A minibinder against a bacterial C-methyltransferase domain-containing protein

The starting design is an 81-residue minibinder whose four helices and a long loop sit against a helical face of the target, a bacterial C-methyltransferase domain-containing protein. All structures and binding effects described here are predictions, and none has been measured.

Target sequence: MANVSRLMYSRFQETLHYYHYTKDLLTAYLIKLYQQGEKTINIYGTGQLAEITYYAGIGTPLKLNAIISDDPSKEKFLGQQTISIENFLSQYSNYHNLSNQKIIILSTNNPERLTKEINKYKNISKNIKIINIESVLKTIT

Starting binder: SELSPNQRRFVERMVEAIDRLSGRLSPEERRMLRRVYEKFLRLAMEGVEDPFSYFSPEERRAVFKYLDLLSSPEFERYLFQ

Here is the predicted structure of the unmutated complex.
Amino acid sequence: MANVSRLMYSRFQETLHYYHYTKDLLTAYLIKLYQQGEKTINIYGTGQLAEITYYAGIGTPLKLNAIISDDPSKEKFLGQQTISIENFLSQYSNYHNLSNQKIIILSTNNPERLTKEINKYKNISKNIKIINIESVLKTIT
Amino acid sequence: SELSPNQRRFVERMVEAIDRLSGRLSPEERRMLRRVYEKFLRLAMEGVEDPFSYFSPEERRAVFKYLDLLSSPEFERYLFQ
């Protein structure tokens, strides 16, 4: 009787392990980012890794500004409105006091399309830092 | 396939543990968590490697809201006392 419940519990925990372990690793990384002076982050992507990154960020003092999506069917993600790459970049490019701000984008997708669009906005591109979350995870594991 | 009575009781114990340790479950949340944990067990019994990949965004939010608690020693102790 107890062994059957233990087996079910273990199966559940094995499946949760990736999510919880990955969240804890990313939370620690994001706390270090905050300690280095960053206050605000943006997330590029709306997949599983974006979801884990969002939950990792909630455990930190960092403020989530935007969730950037190229999928028009994903107007909302985790109860938050998404924004296209173009609209995200144009809001910073169009406002003089915003164009000099450092912009942190946590990329959970392949950043190829994001990088291509950033290059069209020369006045802000040098202020944008893309952090590849898969690369971060590979480095700290 | 349908869950056995023992599996349904295990699901109820999981929901009860979350309710007691969080102190926050509404009747609606209890029903959602019960459904999600039952879905997890059914998919796992069918050999699905990652049952969470078959969850809707709403179902995933219901589980991930309690991710830290679900992974805690307190949750395990509550289940097996």

Binder helices 1 and 2 cover the target's Met8 and Phe12, and helix 4 gathers around the target's Tyr9. The loop and helix 3 continue along the same face, over target Leu16, Tyr19 and His20, and reach across to target Glu51 and Tyr55. Each mutant carries swaps in the binder and is compared with the parent, the best design up to that point.

1. M14I+F64V. Met14, in helix 1, rests on the target's Phe12, and Phe64, in helix 3, lies against target Tyr19 and Tyr55. Computed binding goes down sharply, and the parent stays. The mutant cannot be placed reliably on the target. Valine may be too short to span the tyrosines, and both new residues are beta-branched, which helices tolerate less well, so either could be responsible.

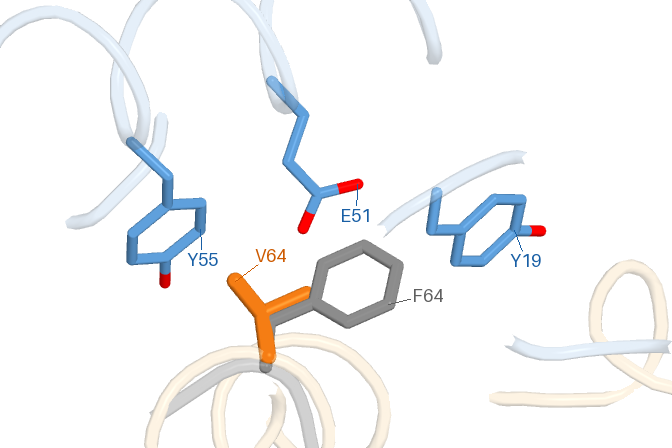
F64V overlaid on the parent's pose near target Tyr19, Glu51 and Tyr55, with the old side chain gray, the new one orange and target residues blue. Each close-up shows one of several predicted models, with close polar atoms joined by dashes; the description keeps to bonds found in a majority of the models.

2. F64R+L70H. Phe64 is swapped along with Leu70, which leans on target Phe12 and Leu16 and has a backbone hydrogen bond with target Gln13. The predicted effect is strongly negative, and neither swap is kept. No trustworthy pose emerges. Putting polar groups where hydrophobic side chains met the target is a plausible cause.

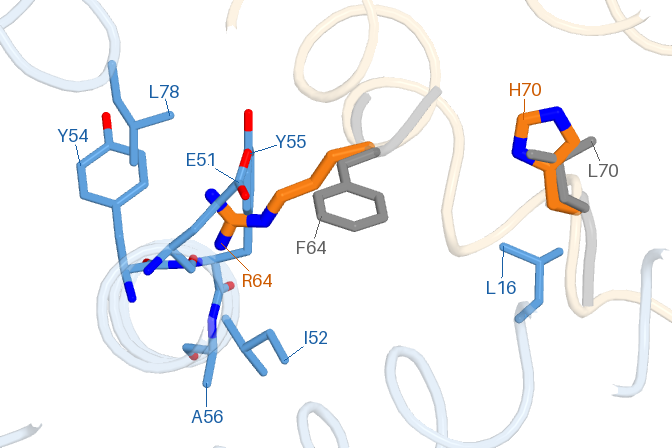
L70H and F64R overlaid on the parent's pose, with target residues including Leu16, Glu51, Ile52 and Tyr55.

3. F52M. Phe52 reaches from the loop to the target's Phe12, Thr15, Leu16 and Tyr19. This mutant is predicted to bind better and becomes the parent. Met52 keeps only Tyr19, but helix 2 adjusts: Phe40 finds target Leu16 and Met45 finds target Met8 and Arg11, while some other contacts with Arg11 lapse. A slimmer, flexible side chain may let its neighbors settle more comfortably.

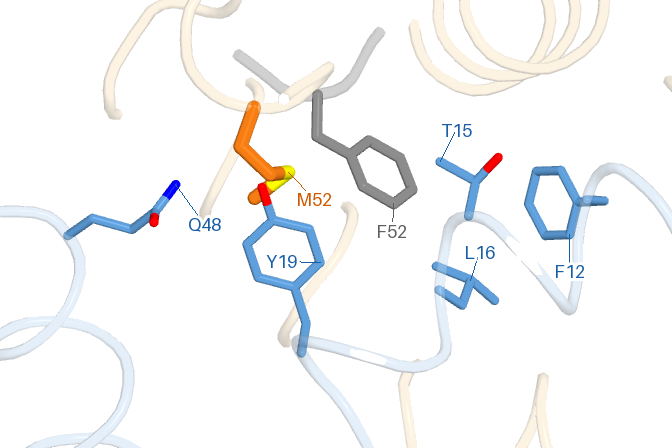
F52M with target Phe12, Thr15, Leu16, Tyr19 and Gln48.

4. L41F+F75Y. Leu41, in helix 2, touches the target's Met8, and Phe75, in helix 4, touches the target's Tyr9. Computed binding goes up, and both swaps are carried forward. Phe41 reaches Phe12 as well as Met8, while Tyr75 stays on Tyr9, and binder Met14 lets go of Phe12. Fuller coverage by the ring at 41 is an appealing explanation, though the swaps are not tested apart.

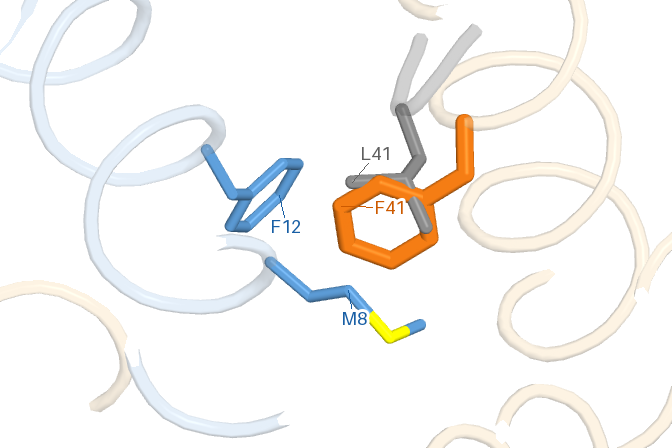
L41F with target Met8 and Phe12.

5. Y37H+R61Q. Tyr37, in helix 2, sits against target Phe12, whereas Arg61, in helix 3, only grazes target Tyr55. Computed binding is essentially unchanged, so the parent stands. His37 keeps the Phe12 contact and Gln61 remains marginal. A smaller ring seems adequate at 37, and the charge at 61 appears dispensable.

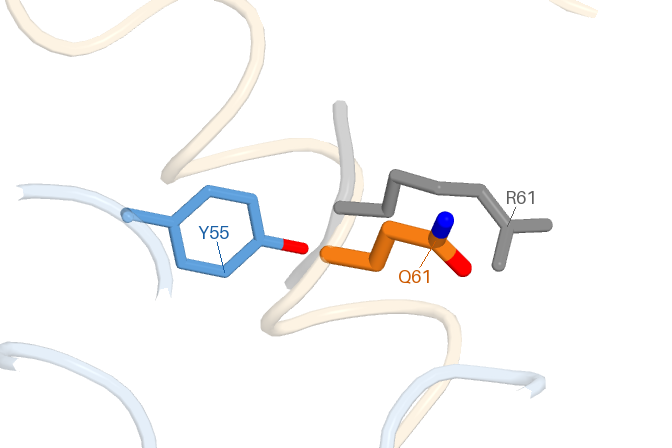
R61Q beside target Tyr55.

6. F10L+F64Y. Phe10, in helix 1, covers target Ser5, Met8 and Tyr9, and Phe64 now nestles among target Tyr19, Glu51, Ile52 and Tyr55. The mutant is predicted to bind much worse and is dropped. Leu10 loses Tyr9, while Tyr64 keeps the same neighbors. The missing ring at 10 or a poorly accommodated hydroxyl at 64 could be costly, but the contacts alone hardly explain so large a fall.

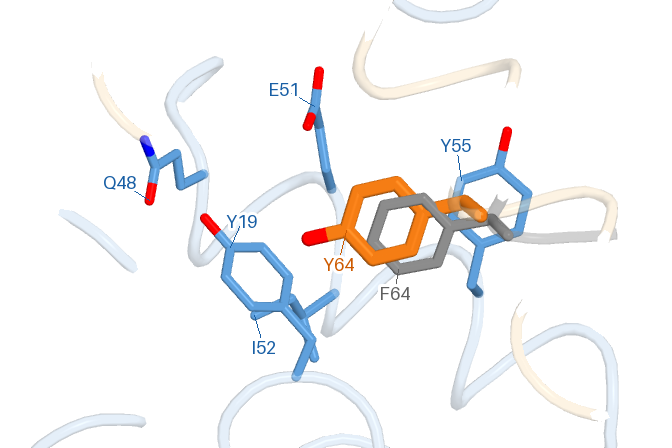
F64Y among target Tyr19, Gln48, Glu51, Ile52 and Tyr55.

7. F80G. Phe80, near the end of helix 4, lies across the target's Ser5, Arg6 and Tyr9. Computed binding goes down steeply, and the parent is retained. The complex no longer has a dependable pose. Here the loss belongs to a single swap: glycine removes the whole side chain and may also fray the helix, which suggests that this end of the binder is an anchor.

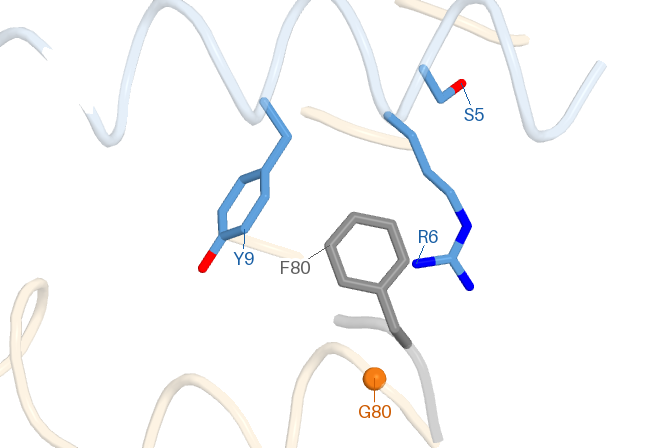
F80G with target Ser5, Arg6 and Tyr9.

8. P51V. The loop residue Pro51 just brushes target Arg11. The predicted effect is neutral, and proline stays. Val51 has no persistent target contact, although binder Ala44 gains a backbone hydrogen bond with Arg11. In this parent the loop apparently manages without proline's rigidity.

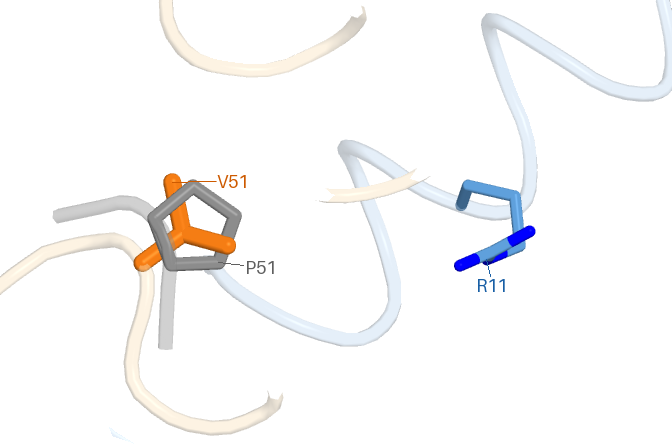
P51V near target Arg11.

9. F40Q+F41Y. In helix 2, Phe40 meets target Arg11, Phe12 and Thr15, and Phe41 meets target Met8 and Phe12. The predicted effect is positive, making this the new parent. Gln40 lies against Met8 and Phe12, while Tyr41 covers target Val4, Ser5 and Met8 and hydrogen bonds to Ser5. Binder Met14, Tyr37 and Ala44 also close in on Met8, although Phe10 loses target Tyr9 and Phe80 loses Ser5. The pair probably helps by enclosing the methionine and giving the serine a polar partner.

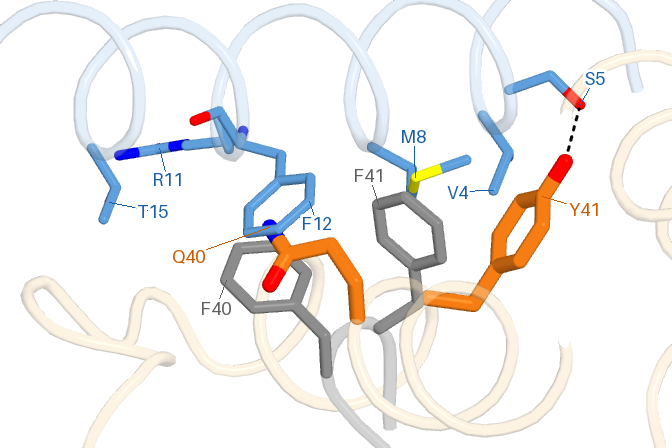
F40Q and F41Y with target Val4, Ser5, Met8, Arg11, Phe12 and Thr15.

10. Q40I+Y41I. The same positions change again, with Gln40 starting on target Met8 and Phe12 and Tyr41 on target Val4, Ser5 and Met8. Computed binding goes down a long way, so glutamine and tyrosine remain. Ile40 touches only Phe12 and Ile41 only Met8. The bond to Ser5 disappears, as does one between binder Asp50 and target Tyr19. Greasy side chains are evidently not enough here, perhaps because reach and polar tips matter.

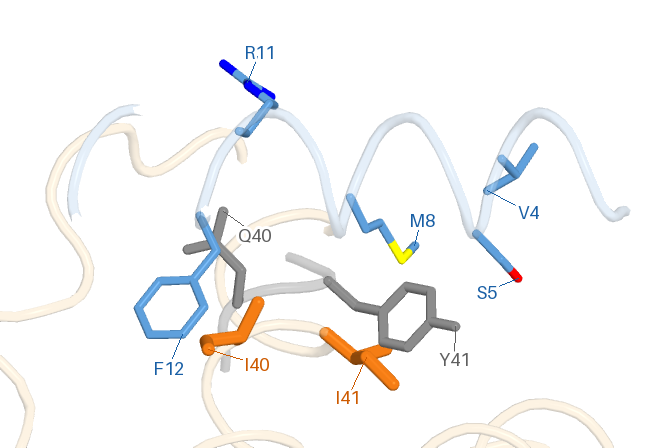
Y41I and Q40I with target Val4, Ser5, Met8, Arg11 and Phe12.

11. M14Y+L67M. Met14 now touches target Met8, and Leu67, in helix 3, sits amid target Leu16, Tyr19, His20 and Lys23. This pair is predicted to bind far worse and is set aside. Its placement is too uncertain to read contacts from. Tyrosine could crowd the cluster around Met8, or methionine could fit leucine's niche poorly.

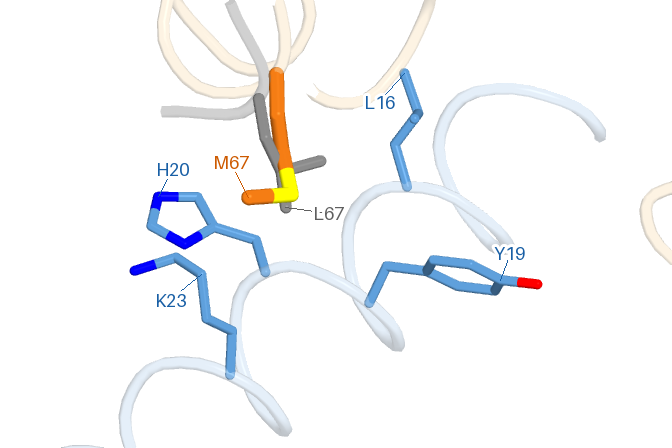
L67M with target Leu16, Tyr19, His20 and Lys23.

12. F10Y+M14K. Both residues lie in helix 1, Phe10 against target Ser5 and Met8, and Met14 against Met8. The predicted effect is large and negative, leaving the parent in place. Tyr10 merely skims Ser5 and target Tyr9, and Lys14 turns to Tyr9. Binder Tyr37 and Gln40 lose Met8 too, so the added polarity seems to undo the enclosure around it.

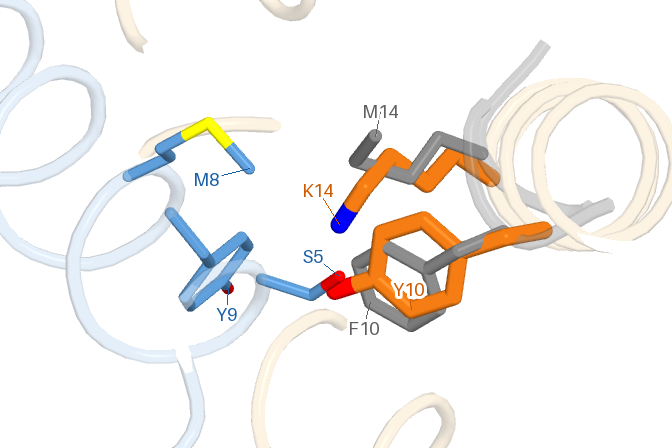
F10Y and M14K with target Ser5, Met8 and Tyr9.

13. M52I+L79N. Met52 rests on target Tyr19, and Leu79, in helix 4, on target Tyr9. Computed binding goes down heavily, and the mutant is discarded. Ile52 adds target Phe12 and Thr15, but binder Asp50 loses its hydrogen bond to Tyr19, and Asn79 makes no lasting contact. Either a disturbed loop or an uncovered Tyr9 could outweigh the added packing.

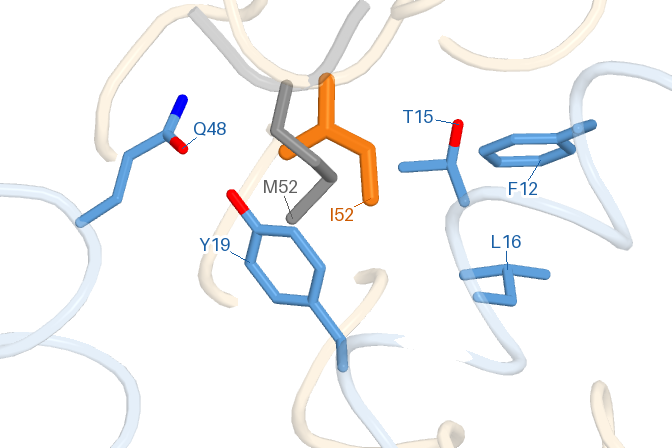
M52I with target Phe12, Thr15, Leu16, Tyr19 and Gln48.

14. N6Q+M52L. Asn6, in helix 1, has no regular partner on the target, while Met52 has target Tyr19. The mutant is predicted to bind much worse, so the parent continues. The binder shifts, Gln6 grazes target Met1, and Leu52 touches target Thr15 and Tyr19. Binder Asp50 loses its hydrogen bonds to target Tyr19 and Gln48. With isoleucine showing a similar loss, branching at 52 may displace the loop, though neither swap is tested alone.

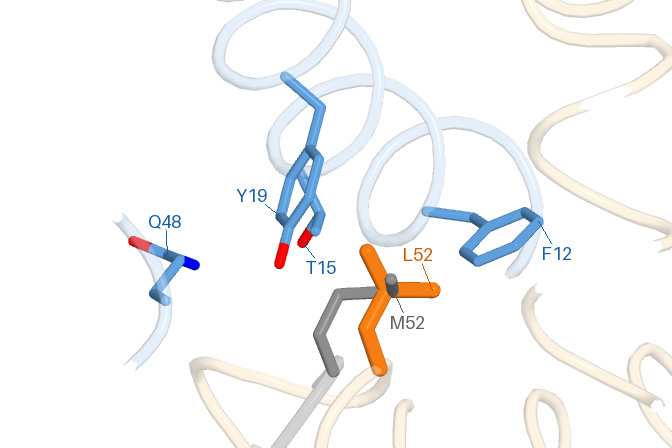
M52L with target Phe12, Thr15, Tyr19 and Gln48.

15. R61M. Arg61 makes only glancing contact with target Tyr55 and Leu78. The mutant is predicted to bind about as well as the parent and is not adopted. Met61 still just skims Tyr55, and binder Ser71 gains a hydrogen bond to target His20. As with glutamine, the result suggests a peripheral position.

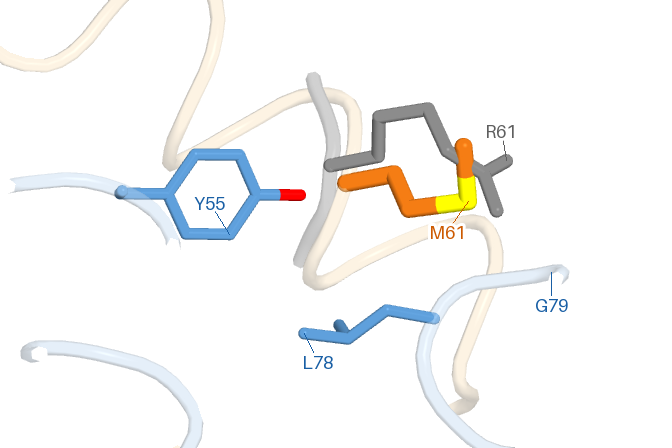
R61M near target Tyr55, Leu78 and Gly79.

16. Y37L+D50L. Tyr37 touches target Met8 and Phe12, and the loop's Asp50 hydrogen bonds to target Tyr19 and Gln48. The predicted effect is strongly negative, and both swaps are rejected. Leu37 keeps only Phe12, Leu50 has no stable contact, and binder Tyr41 comes away from target Ser5. Leucine cannot replace the aspartate's hydrogen bonds, a likely cost, although losing the ring at 37 may contribute.

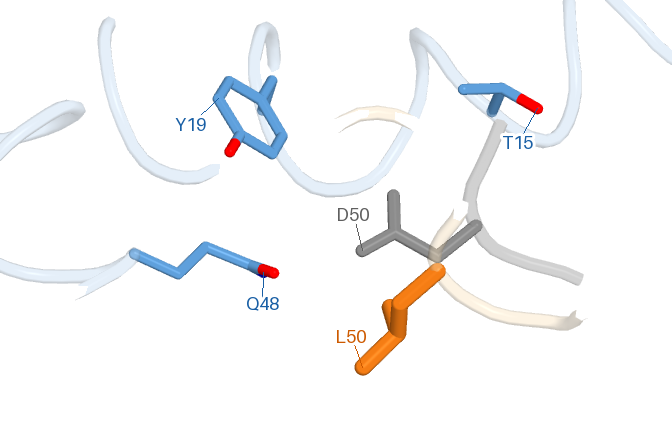
D50L with target Thr15, Tyr19 and Gln48.

17. E49D+F80D. Glu49, in the loop, lightly touches target Thr15, and Phe80 lies on target Arg6 and Tyr9. Computed binding goes down markedly, and the parent holds. Asp49 brushes target Arg11, and Asp80 forms a salt bridge with Arg6 but gives up Tyr9. Binder Phe10, Met14 and Tyr37 all leave target Met8. Taken with the glycine result, this suggests that 80 needs hydrophobic bulk, for which an ion pair is a poor substitute.

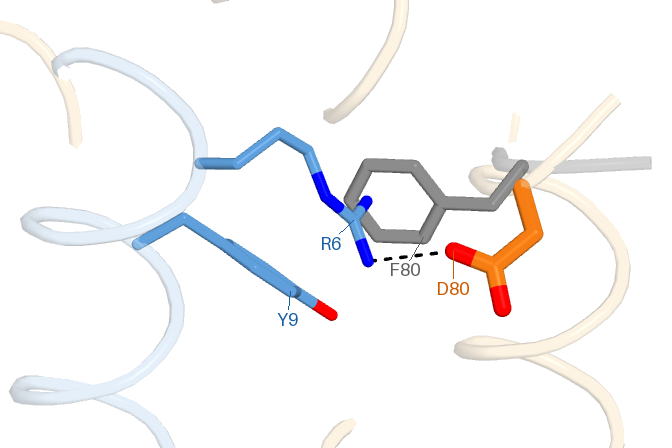
F80D with target Arg6 and Tyr9.

18. Y37F+M45F. In helix 2, Tyr37 touches target Met8 and Phe12, and Met45 touches target Val4. This mutant is predicted to bind better and takes over as parent. Phe37 keeps only Phe12, and Phe45 has no consistent target contact. The contacts do not explain the gain, which might come from better packing within the binder.

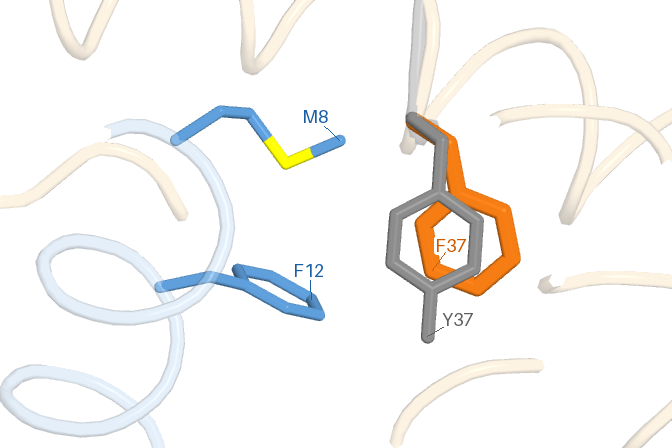
Y37F with target Met8 and Phe12.

That last mutant is the best design overall. It differs from the start by Y37F+F40Q+L41Y+M45F+F52M+F75Y, has a confidently modelled interface, and is predicted to bind far better.

Final binder: SELSPNQRRFVERMVEAIDRLSGRLSPEERRMLRRVFEKQYRLAFEGVEDPMSYFSPEERRAVFKYLDLLSSPEYERYLFQ

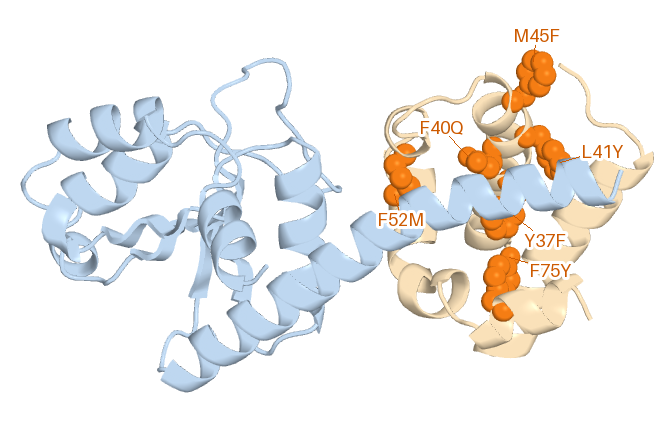
The final complex, with the target pale blue, the binder pale orange and side chains that differ from the start shown as orange spheres.

The predictions favor a binder that follows the target's hydrophobic stripe from Met8 to Tyr19 and secures its edges with hydrogen bonds. Around target Met8 and Phe12, that means nonpolar Phe10 and Met14, a ring at 37, and Gln40 with Tyr41, which in the final model hydrogen bond to the backbone of Met8 and to target Ser5, respectively. Target Tyr9 is best covered by large aromatic or aliphatic side chains, here Tyr75, Leu79 and Phe80. Near target Tyr19, the favored arrangement is a flexible Met52 beside a hydrogen-bonding Asp50, with Phe64 and Leu67 packed alongside. Position 61 is permissive, and 51 accepts valine where tested.

The clearest thing to avoid is stripping the side chain from 80. The predictions also discourage charge at 14 or 80, isoleucines at 40 and 41, branching at 52, a nonpolar residue at 50, polar residues at 70 or 79, and replacing Phe10 or Phe64, although these warnings all come from paired swaps. Extra contacts alone are a poor guide: the favored designs are those that keep target Met8 and Tyr9 covered and the loop in place on target Tyr19.